# Reshaping a nanobody against a pyridoxal-phosphate dependent enzyme

The target was a pyridoxal-phosphate dependent enzyme from Actinomycetes, possibly one domain of it: MGLELAGATTHFDAALIALGGGALATGVGHVMKSIRPEVDVICIQPHGAPAMTYSWHERRVITTDSTNTIADGVAGRHPIPAVLDDLLVVADDAILVHETSIIAGMKMLHDHAGLIVEPSAALGIAAIIEDPYRFAGRHVVTIVCGSNVDLDTYHRWIDGAPTVPK

The starting nanobody was: QVQLVESGGGLVQAGGSLRLSCAASGSFFGISNMGWYRQAPGKQREVVATSSASGRAFYADSVKGRFTISRDNDKNTVDLQMNNLKPEDTADYYCRAYVSRYRGPSSEYWGQGTQVTVSS

Co-folded model of the target and the binder:
């Protein structure tokens, strides 16, 4: 379940959005630029699936040969050029997060909000964990979508089972 | 491997102007948030102004309308134009950037700081 950002009446400074193939990020980004143009639109990928983040910063399509992340819902290798063009317009930033921060974000969602989520849903929390000075004292929203996860696999991630190396 | 170098600090009379500059160098593919923080003697470090990679600015209330942040992603610089300076703007000013590297973790980096003194 996600948060309805376009309909929210509460002020917020930034929206943190999982970036896979780009559909969610471009959709939310276009709405924000139209209705809440002051909001920072920040796109998040794992280090193990960095192709769109590389492409966004280099302003050209960069592909990768493989992915290696527990966030398989965002594990893309081949950015679509039209999607990159849209992201270059609507995204204010694109950043990479580590697997350990994704797992920490999943744990925080469970411990503090009572939510069991798939890894891609925790990318926004992971970004806050990794860059607290950017977000301290600011109102930040993130979309928490997706709880389609095998519970045994989830517990292995949360209980410190080995993850993708840094 | 990543370094931030500030310049432009100094002594200035109240009502005057200064321009701070920060240049990032080293091995990285992108810098996300980049900006300026300050710390006066005996006080906590506070945000002054920041810029997203797209150039979207954020300002602390105490500096809105007087300070302008600008960013040049080709040069990997962030500048802070400080106008109508007041004695309470006296502080050490620090550049901060969150840097993404092809090898190694993304992390924050800080400059060594540049002193701004505003005399009445």
């Amino acid at each position: 379940m996600g948060l309805e950002l376009a309909g929210a009446t509460t002020h917020f400074d930034a929206a943190l959005i999982a970036l896979g193939g780009g559909a969610l990020a471009t959709g939310v980004g276009h709405v924000m630029k139209s209705i809440r143009p002051e909001v920072d639109v920040i796109c998040i990928q794992p280090h193990g699936a960095p192709a769109m983040t590389y492409s966004w910063h280099e302003r050209r399509v960069i592909t990768t040969d493989s992915t290696n992340t527990i966030a398989d819902g965002v594990a893309g290798r081949h950015p679509i050029p039209a999607v990159l063009d849209d992201l270059l317009v609507v995204a204010d930033d694109a950043i990479l997060v580590h697997e350990t921060s994704i797992i920490a974000g999943m744990k925080m969602l469970h411990d503090h909000a009572g939510l069991i989520v798939e890894p891609s849903a925790a990318l926004g929390i992971a970004a806050i964990i990794e860059d607290p000075y950017r977000f301290a004292g600011r109102h930040v929203v993130t979309i928490v979508c997706g709880s389609n996860v095998d519970l045994d696999t989830y517990h292995r991630w949360i209980d410190g089972a080995p993850t993708v190396p840094k | 491997q990543v370094q931030l170098v500030e310049s432009g600090g100094g002594l200035v009379q109240a009502g005057g102007s200064l321009r701070l500059s920060c240049a990032a160098s080293g091995s990285f593919f992108g810098i996300s948030n980049m900006g300026w923080y300050r710390q006066a003697p005996g006080k906590q470090r506070e945000v002054v102004a920041t810029s997203s990679a797209s150039g979207r600015a954020f300002y602390a209330d105490s500096v809105k309308g007087r300070f302008t942040i600008s960013r040049d992603n080709d040069k990997n610089t962030v500048d802070l134009q400080m106008n109508n300076l007041k004695p309470e703007d006296t502080a050490d000013y620090y550049c901060r950037a969150y840097v993404s590297r092809y090898r190694g973790p993304s992390s924050e980096y800080w400059g060594q700081g540049t002193q701004v003194t505003v005399s009445s």

On the target, the site included an acidic patch (Glu38, Asp40, Asp92, Asp93), a helical face (Thr53, Tyr54, Trp56, His57) beside Leu96, and a stretch from Glu130 to Arg134. These faced the nanobody's binding loops, mainly CDR2, CDR1 and CDR3 respectively. Numbering is sequential along each chain, rather than by an antibody scheme.

Nothing was measured: all structures were computed, and every effect on binding was judged from a model's rating of the predicted interface. Each design was made from, and compared with, the best so far, called the template. Replaced residues always belong to the nanobody.

## CDR2 and the acidic patch

The first design had lysine in place of Arg56 and serine in place of Tyr98. Arg56 had formed salt bridges with the target's Asp40 and Asp92, while Tyr98 had hydrogen-bonded to its Glu130. The design scored above the start and became the template. Lys56 kept the bridge to Asp92, and Ser98 only grazed Asp131. Since contacts were mostly lost, they did not explain the gain.

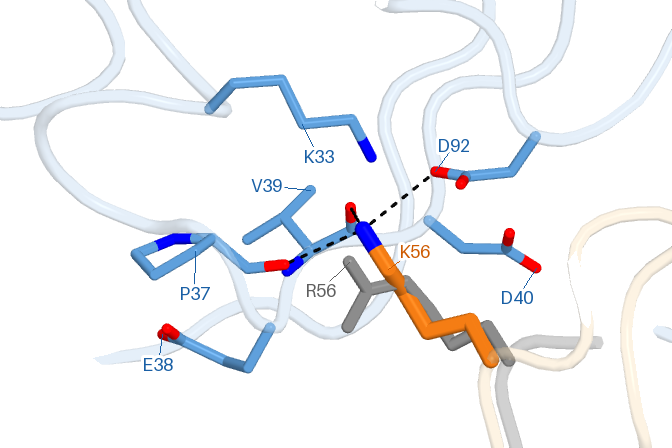
Lysine in place of Arg56 near the target's Glu38, Asp40 and Asp92, with the old side chain gray, the new one orange and target residues blue. Here and below, any dashes link polar atoms that lie close in one sampled model; some don't hold up in repeat predictions, and the text doesn't count them.

Next came leucine in place of Lys56, the partner of the target's Asp92, and isoleucine in place of Ser100, which had brushed the target's His57. The pair was predicted to be very harmful. No reliable binding arrangement emerged, plausibly because leucine offered the acidic patch neither charge nor side-chain hydrogen bonds.

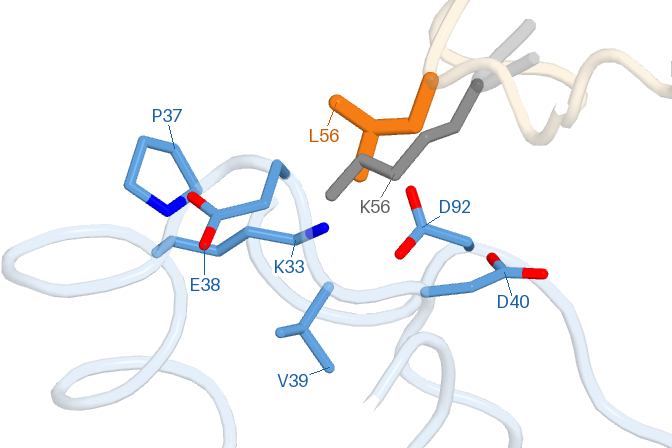
Leucine in place of Lys56, with the target's Glu38, Asp40 and Asp92.

Threonine in place of Lys56 was combined with asparagine in place of Ser52, which had hydrogen-bonded to the target's Asp40. This design scored far below the template and could not be placed with confidence. Threonine is polar but short and neutral, so polarity alone may not suffice at 56, although Asn52 could also have been responsible.

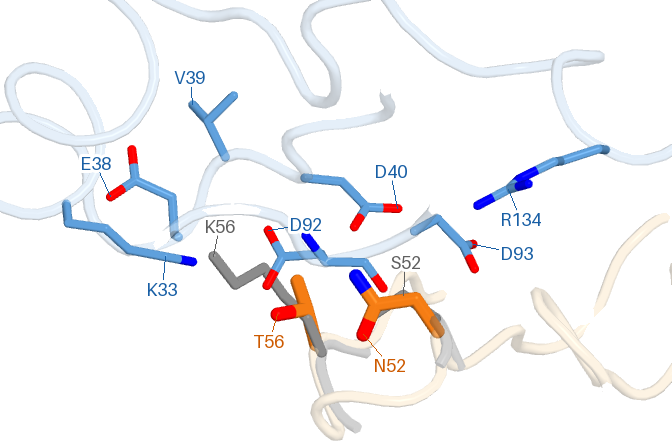
Thr56 and Asn52 laid onto the template's pose, near the target's Asp40, Asp92 and Asp93.

Arginine then returned in place of Lys56, alongside serine in place of Phe29, which had rested on the target's Thr53, Tyr54 and His57. The replacements were predicted to be harmless, but the template was kept. Arg56 bridged to Asp92, while Ser29 gave up the packing on the helix. Either long, positive side chain apparently suited position 56.

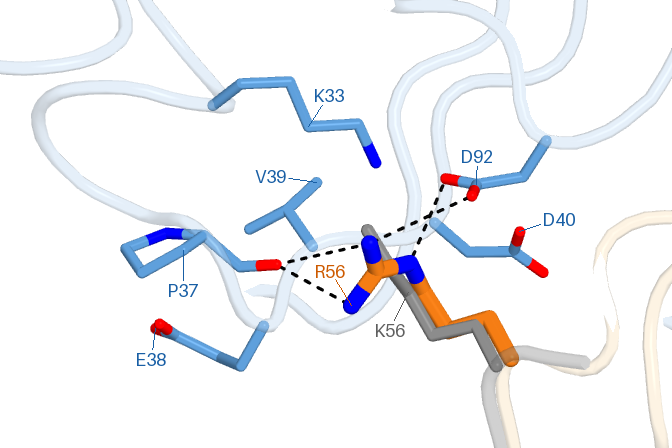
Arginine in place of Lys56, beside the target's Glu38, Asp40 and Asp92.

Another design put tyrosine in place of Ser54 and methionine in place of Tyr102. Ser54 had bonded to the target's Asp92 through both backbone and side chain, whereas Tyr102 had only skimmed the target's Tyr54 and Glu58. The score fell far below the template's, with no dependable model of the complex. A bulky ring may not have fitted where CDR2 ran so close to the target.

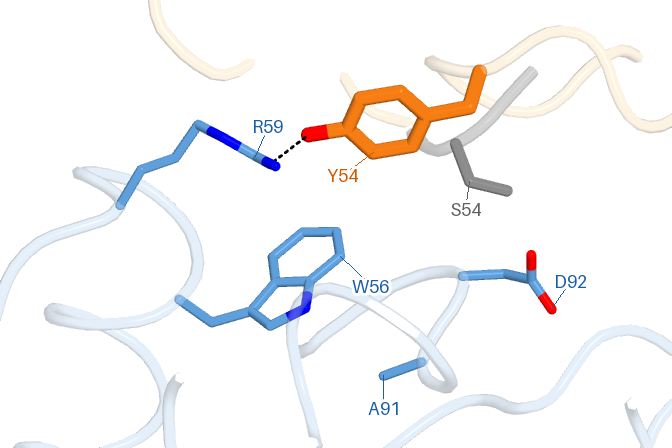
Tyrosine in place of Ser54, near the target's Trp56, Ala91 and Asp92.

Tyrosine in place of the salt-bridging Lys56 was paired with alanine in place of Pro105, which had lain against the target's His47, Val97 and His98. The predicted harm was large, and the binding position was again uncertain. Every neutral residue tried at 56 had now accompanied a steep drop, suggesting that the charge mattered, though none was tested alone.

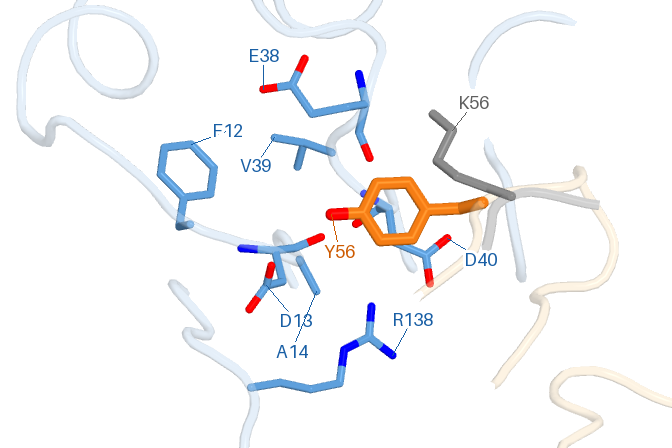
Tyrosine in place of Lys56, laid onto the template's pose near the target's Glu38, Asp40 and Arg138.

## The helical face and the flanks of the site

Phenylalanine was put in place of Gly30, which had scarcely reached the target's His57, and threonine in place of Ser52, which had touched its Asp40 and Asp92. The combination was predicted to be helpful and became the template. Phe30 spread over the target's Thr53, Tyr54, His57 and Leu96, and Thr52 hydrogen-bonded to the backbone of Asp92. Covering that partly hydrophobic surface was a likely benefit, but either replacement could have contributed.

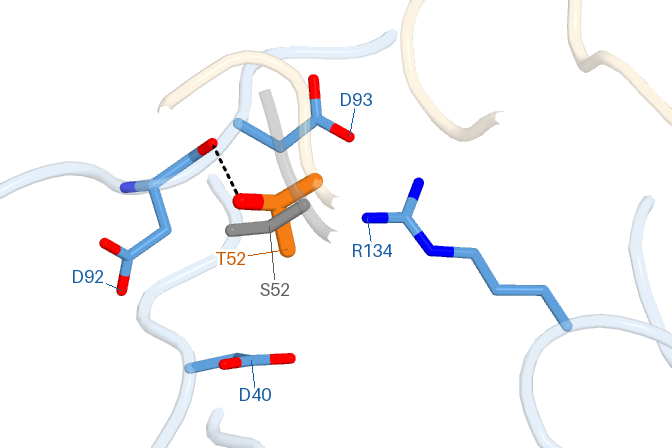
Threonine in place of Ser52, among the target's Asp40, Asp92, Asp93 and Arg134.

The next design carried arginine in place of Phe58, which had leaned on the target's Arg138, and valine in place of Arg103, whose backbone had bonded to the target's Tyr54. It scored level with the template and was set aside. Arg58 gained a salt bridge to Asp40 but sat near the positive Arg138, and Val103 made no lasting contact. Gains and losses may have cancelled.

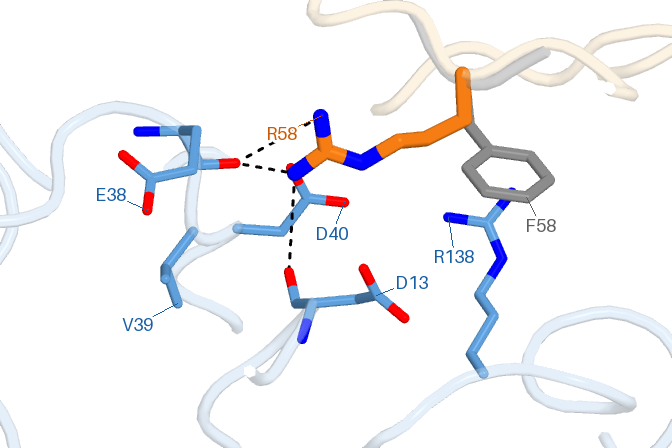
Arginine in place of Phe58, with the target's Glu38, Asp40 and Arg138.

Leucine in place of Phe29 came with threonine in place of Ser106. Phe29 had by then packed on the target's Tyr54 and Glu58, and Ser106 had bonded to the backbone of its Leu96. Scoring above the template, this design succeeded it. Leu29 stayed on Tyr54, while Thr106 bonded to the target's Glu130 through both backbone and side chain. Phe30 also reached the target's Ile95. A hydroxyl pairs well with a carboxylate, which may account for part of the gain.

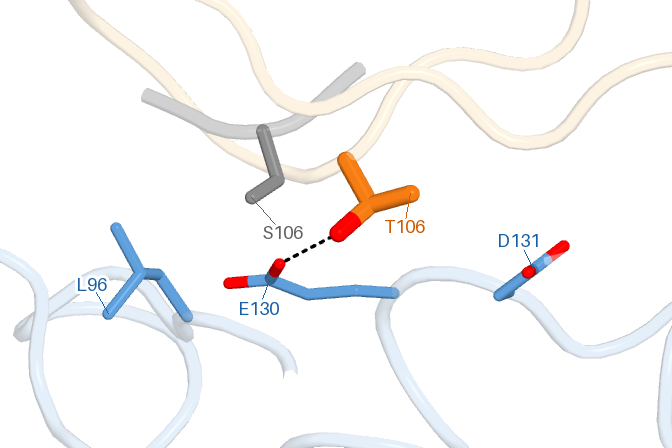
Threonine in place of Ser106, near the target's Leu96, Glu130 and Asp131.

Asparagine in place of Leu29 and histidine in place of Pro105 altered residues that had packed on the target's Tyr54 and Glu130, respectively. The result was predicted to be neutral, and the template stayed. Asn29 hydrogen-bonded to Tyr54 and His105 to Glu130, but Thr106 lost its own bonds to Glu130. One set of interactions seemed to have been traded for another.

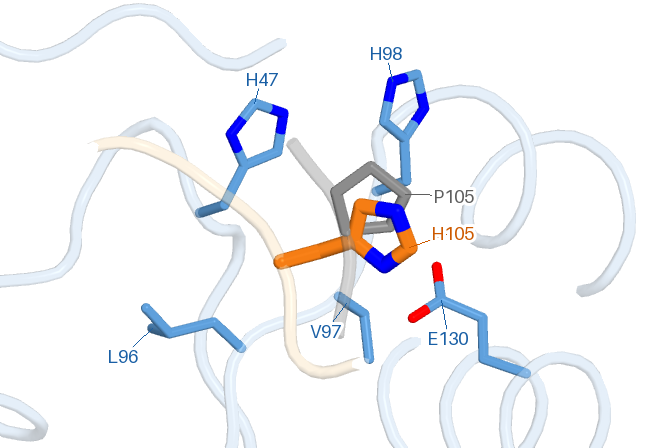
Histidine in place of Pro105 beside the target's His47, His98 and Glu130, with the template laid onto the new pose.

## CDR3 and the neighbouring loops

Phenylalanine in place of Ser32, which had lightly touched the target's Asp93, Ile95 and Arg134, was joined by lysine in place of Thr106, the partner of its Glu130. This design scored far below the template and yielded no trustworthy complex. Although lysine complemented the nearby acids in charge, either larger side chain may have crowded the interface.

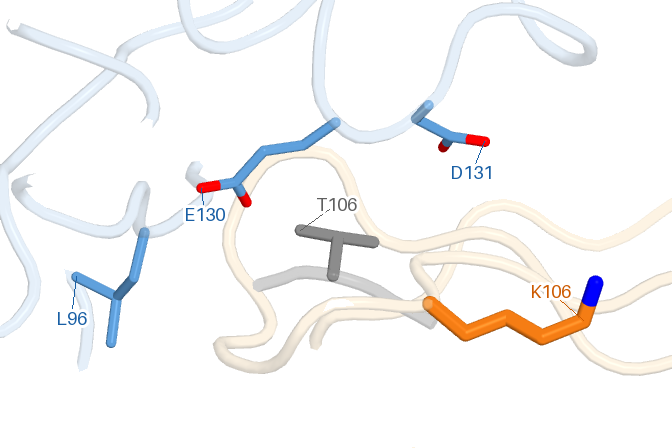
Lysine in place of Thr106, laid onto the template's pose near the target's Leu96, Glu130 and Asp131.

Lysine was next put in place of Ser98, by then hydrogen-bonded to the target's Asp131, and histidine in place of Gly104, whose backbone had bonded to the target's His47. The pair was predicted to be harmful. Lys98 reached the backbone of Glu130 without forming a salt bridge, and His104 lost the His47 bond. The loop may have depended on glycine's flexibility.

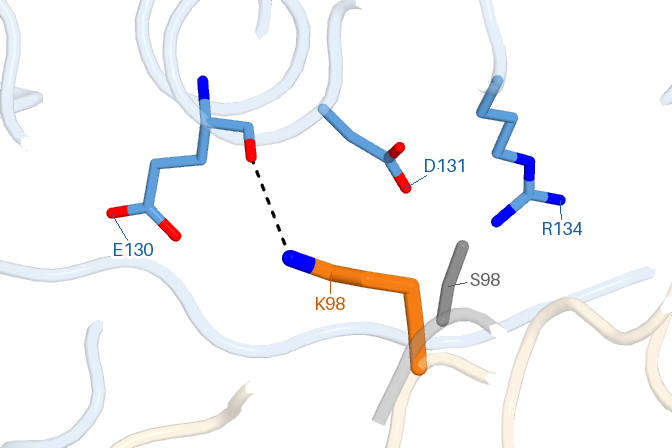
Lysine in place of Ser98, with the target's Glu130, Asp131 and Arg134.

In CDR2, glycine went in place of Ser54, which had touched the target's Trp56 and Asp92, and asparagine in place of Phe58, which had packed on its Arg138. The design scored above the template and was carried forward. Gly54 kept the backbone bond to Asp92, Asn58 bonded to Asp40, and Lys56 no longer lay close to the target's positive Lys33. The loop may have settled more comfortably on the acidic patch, though the two replacements were not separated.

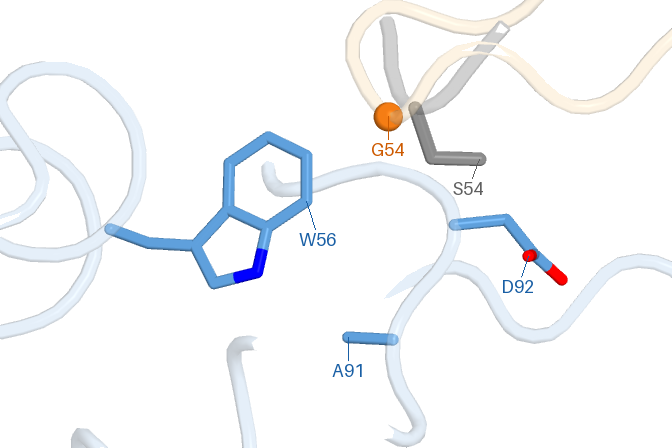
Glycine in place of Ser54, near the target's Trp56, Ala91 and Asp92.

Tryptophan in place of Phe30, which had covered the target's Thr53, His57, Ile95 and Leu96, accompanied alanine in place of Thr106, the partner of its Glu130. This scored below the template. Trp30 bonded to His57 but left Ile95, and Ala106 lost the bonds to Glu130. The missing hydroxyl was a plausible cause, though the larger ring may have shared the blame.

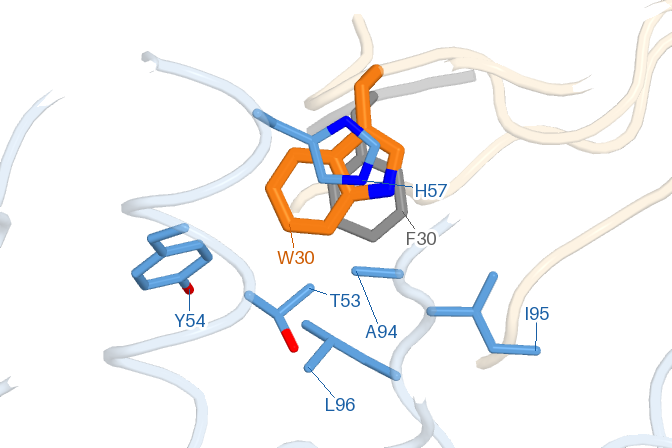
Tryptophan in place of Phe30, against the target's Thr53, Tyr54, His57 and Leu96.

Tyrosine returned in place of Ser98, with serine in place of Gly104, changing the partners of the target's Asp131 and His47. The prediction was one of severe harm. Tyr98 bonded to Glu130, but Ser104 lost the His47 bond, and Phe30 shifted off the target's Thr53 and Ile95. Both designs that enlarged 98 and 104 together thus pointed to limited room or flexibility in CDR3.

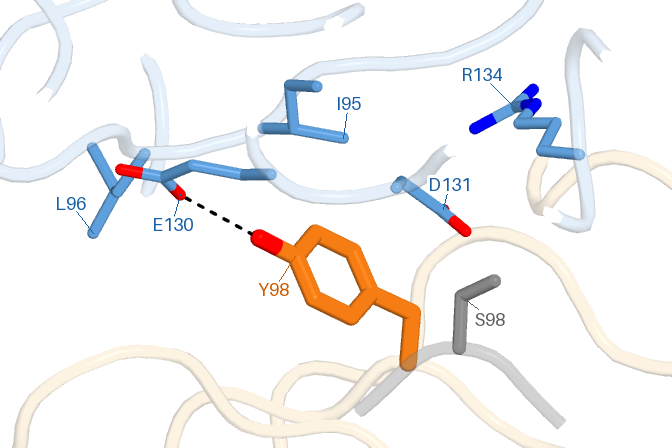
Tyrosine in place of Ser98, near the target's Glu130, Asp131 and Arg134.

## Around the target's Asp131, Arg134 and Asp92

Serine in place of Asn33, which had packed on the target's Arg134, was combined with threonine in place of Ser98, the partner of its Asp131. The design scored below the template. Both contacts survived, but the backbone bonds from Gly104 to the target's His47 and from Thr106 to its Glu130 disappeared. Even conservative replacements apparently could unsettle CDR3.

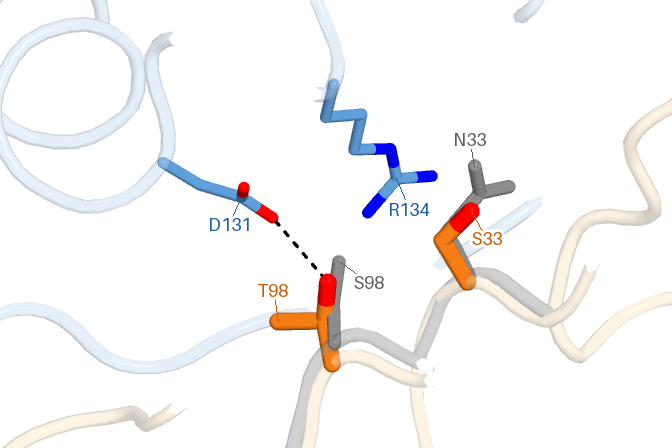
Serine in place of Asn33 and threonine in place of Ser98, beside the target's Asp131 and Arg134.

Isoleucine in place of Asn33, the neighbour of the target's Arg134, came with tyrosine in place of Arg101, which had grazed its His47. These replacements were predicted to be harmful. The new residues touched the same partners, yet the same CDR3 backbone bonds were lost. Asn33 may therefore have helped position that loop indirectly.

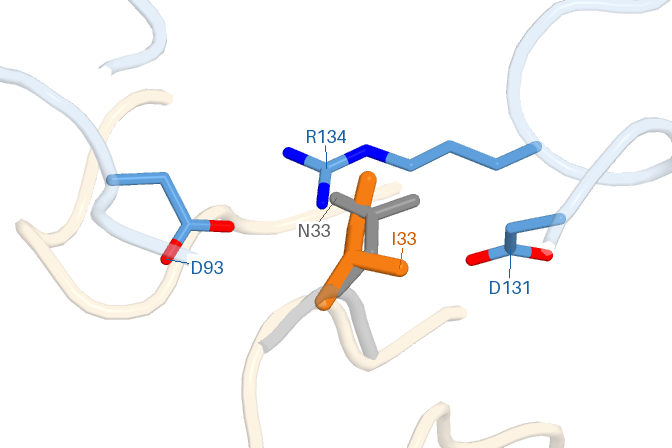
Isoleucine in place of Asn33, with the target's Asp93, Asp131 and Arg134.

Isoleucine was also tried in place of Thr52, which had bonded to the backbone of the target's Asp92, together with lysine in place of the lightly engaged Arg101. The score came in below the template's. Ile52 packed more widely, reaching the target's Ile42, but lost the hydrogen bond, and Asn58 let go of Asp40. Extra hydrophobic contact seemed a poor exchange for polar bonds among these acids.

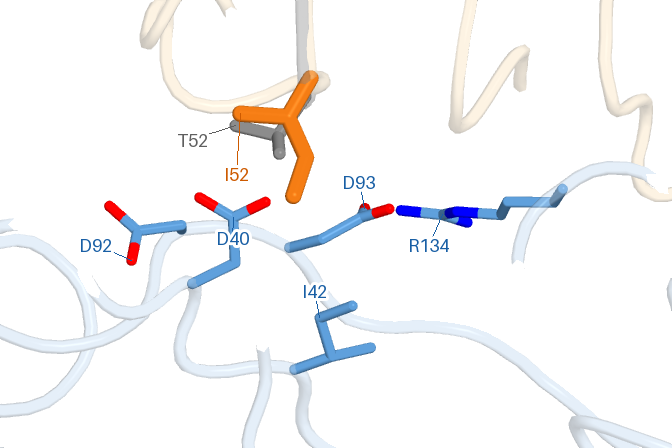
Isoleucine in place of Thr52, among the target's Asp40, Ile42, Asp92 and Asp93.

## The interface as a whole

The best design carried Leu29, Phe30, Thr52, Gly54, Lys56, Asn58, Ser98 and Thr106. It scored far above the start, and its interface was predicted with confidence.

Its sequence was: QVQLVESGGGLVQAGGSLRLSCAASGSFLFISNMGWYRQAPGKQREVVATSTAGGKANYADSVKGRFTISRDNDKNTVDLQMNNLKPEDTADYYCRASVSRYRGPTSEYWGQGTQVTVSS

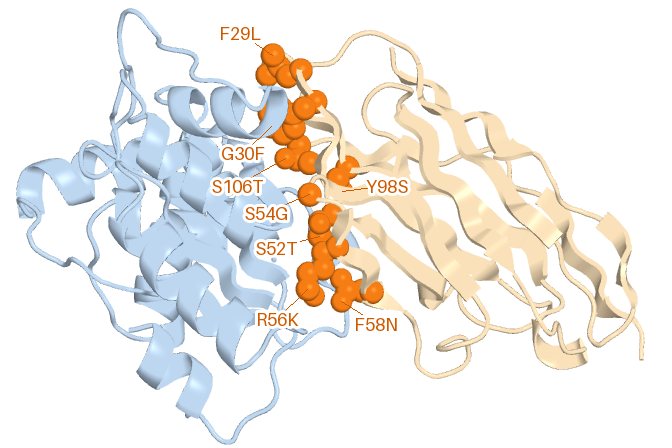
The final complex, with the target pale blue, the nanobody pale orange and side chains that differ from the start as orange spheres.

Because replacements came in pairs, preferences at single positions remained inferences. At the target's acidic patch, the predictions favored a long, positive side chain at nanobody position 56, supported by threonine at 52, a tiny residue at 54 and asparagine at 58. On the helical face they favored phenylalanine at 30, while 29 tolerated variety. In CDR3 they favored small hydroxyl residues, Ser98 and Thr106, against the target's Asp131 and Glu130, with Gly104 beside its His47. The nanobody's Arg96 salt bridge to Asp131 and the packing of its Tyr37 and Trp110 on the target's Tyr133 also carried the interface, but were never varied.

The predictions argued against a neutral residue at 56, a purely hydrophobic one at 52, added bulk at 32, 54, 98 or 104, and replacing Asn33 or Thr106. Overall, they favored a nanobody that met the target's acids with one well-placed lysine and compact hydrogen-bonding residues, and laid an aromatic ring on the helical face.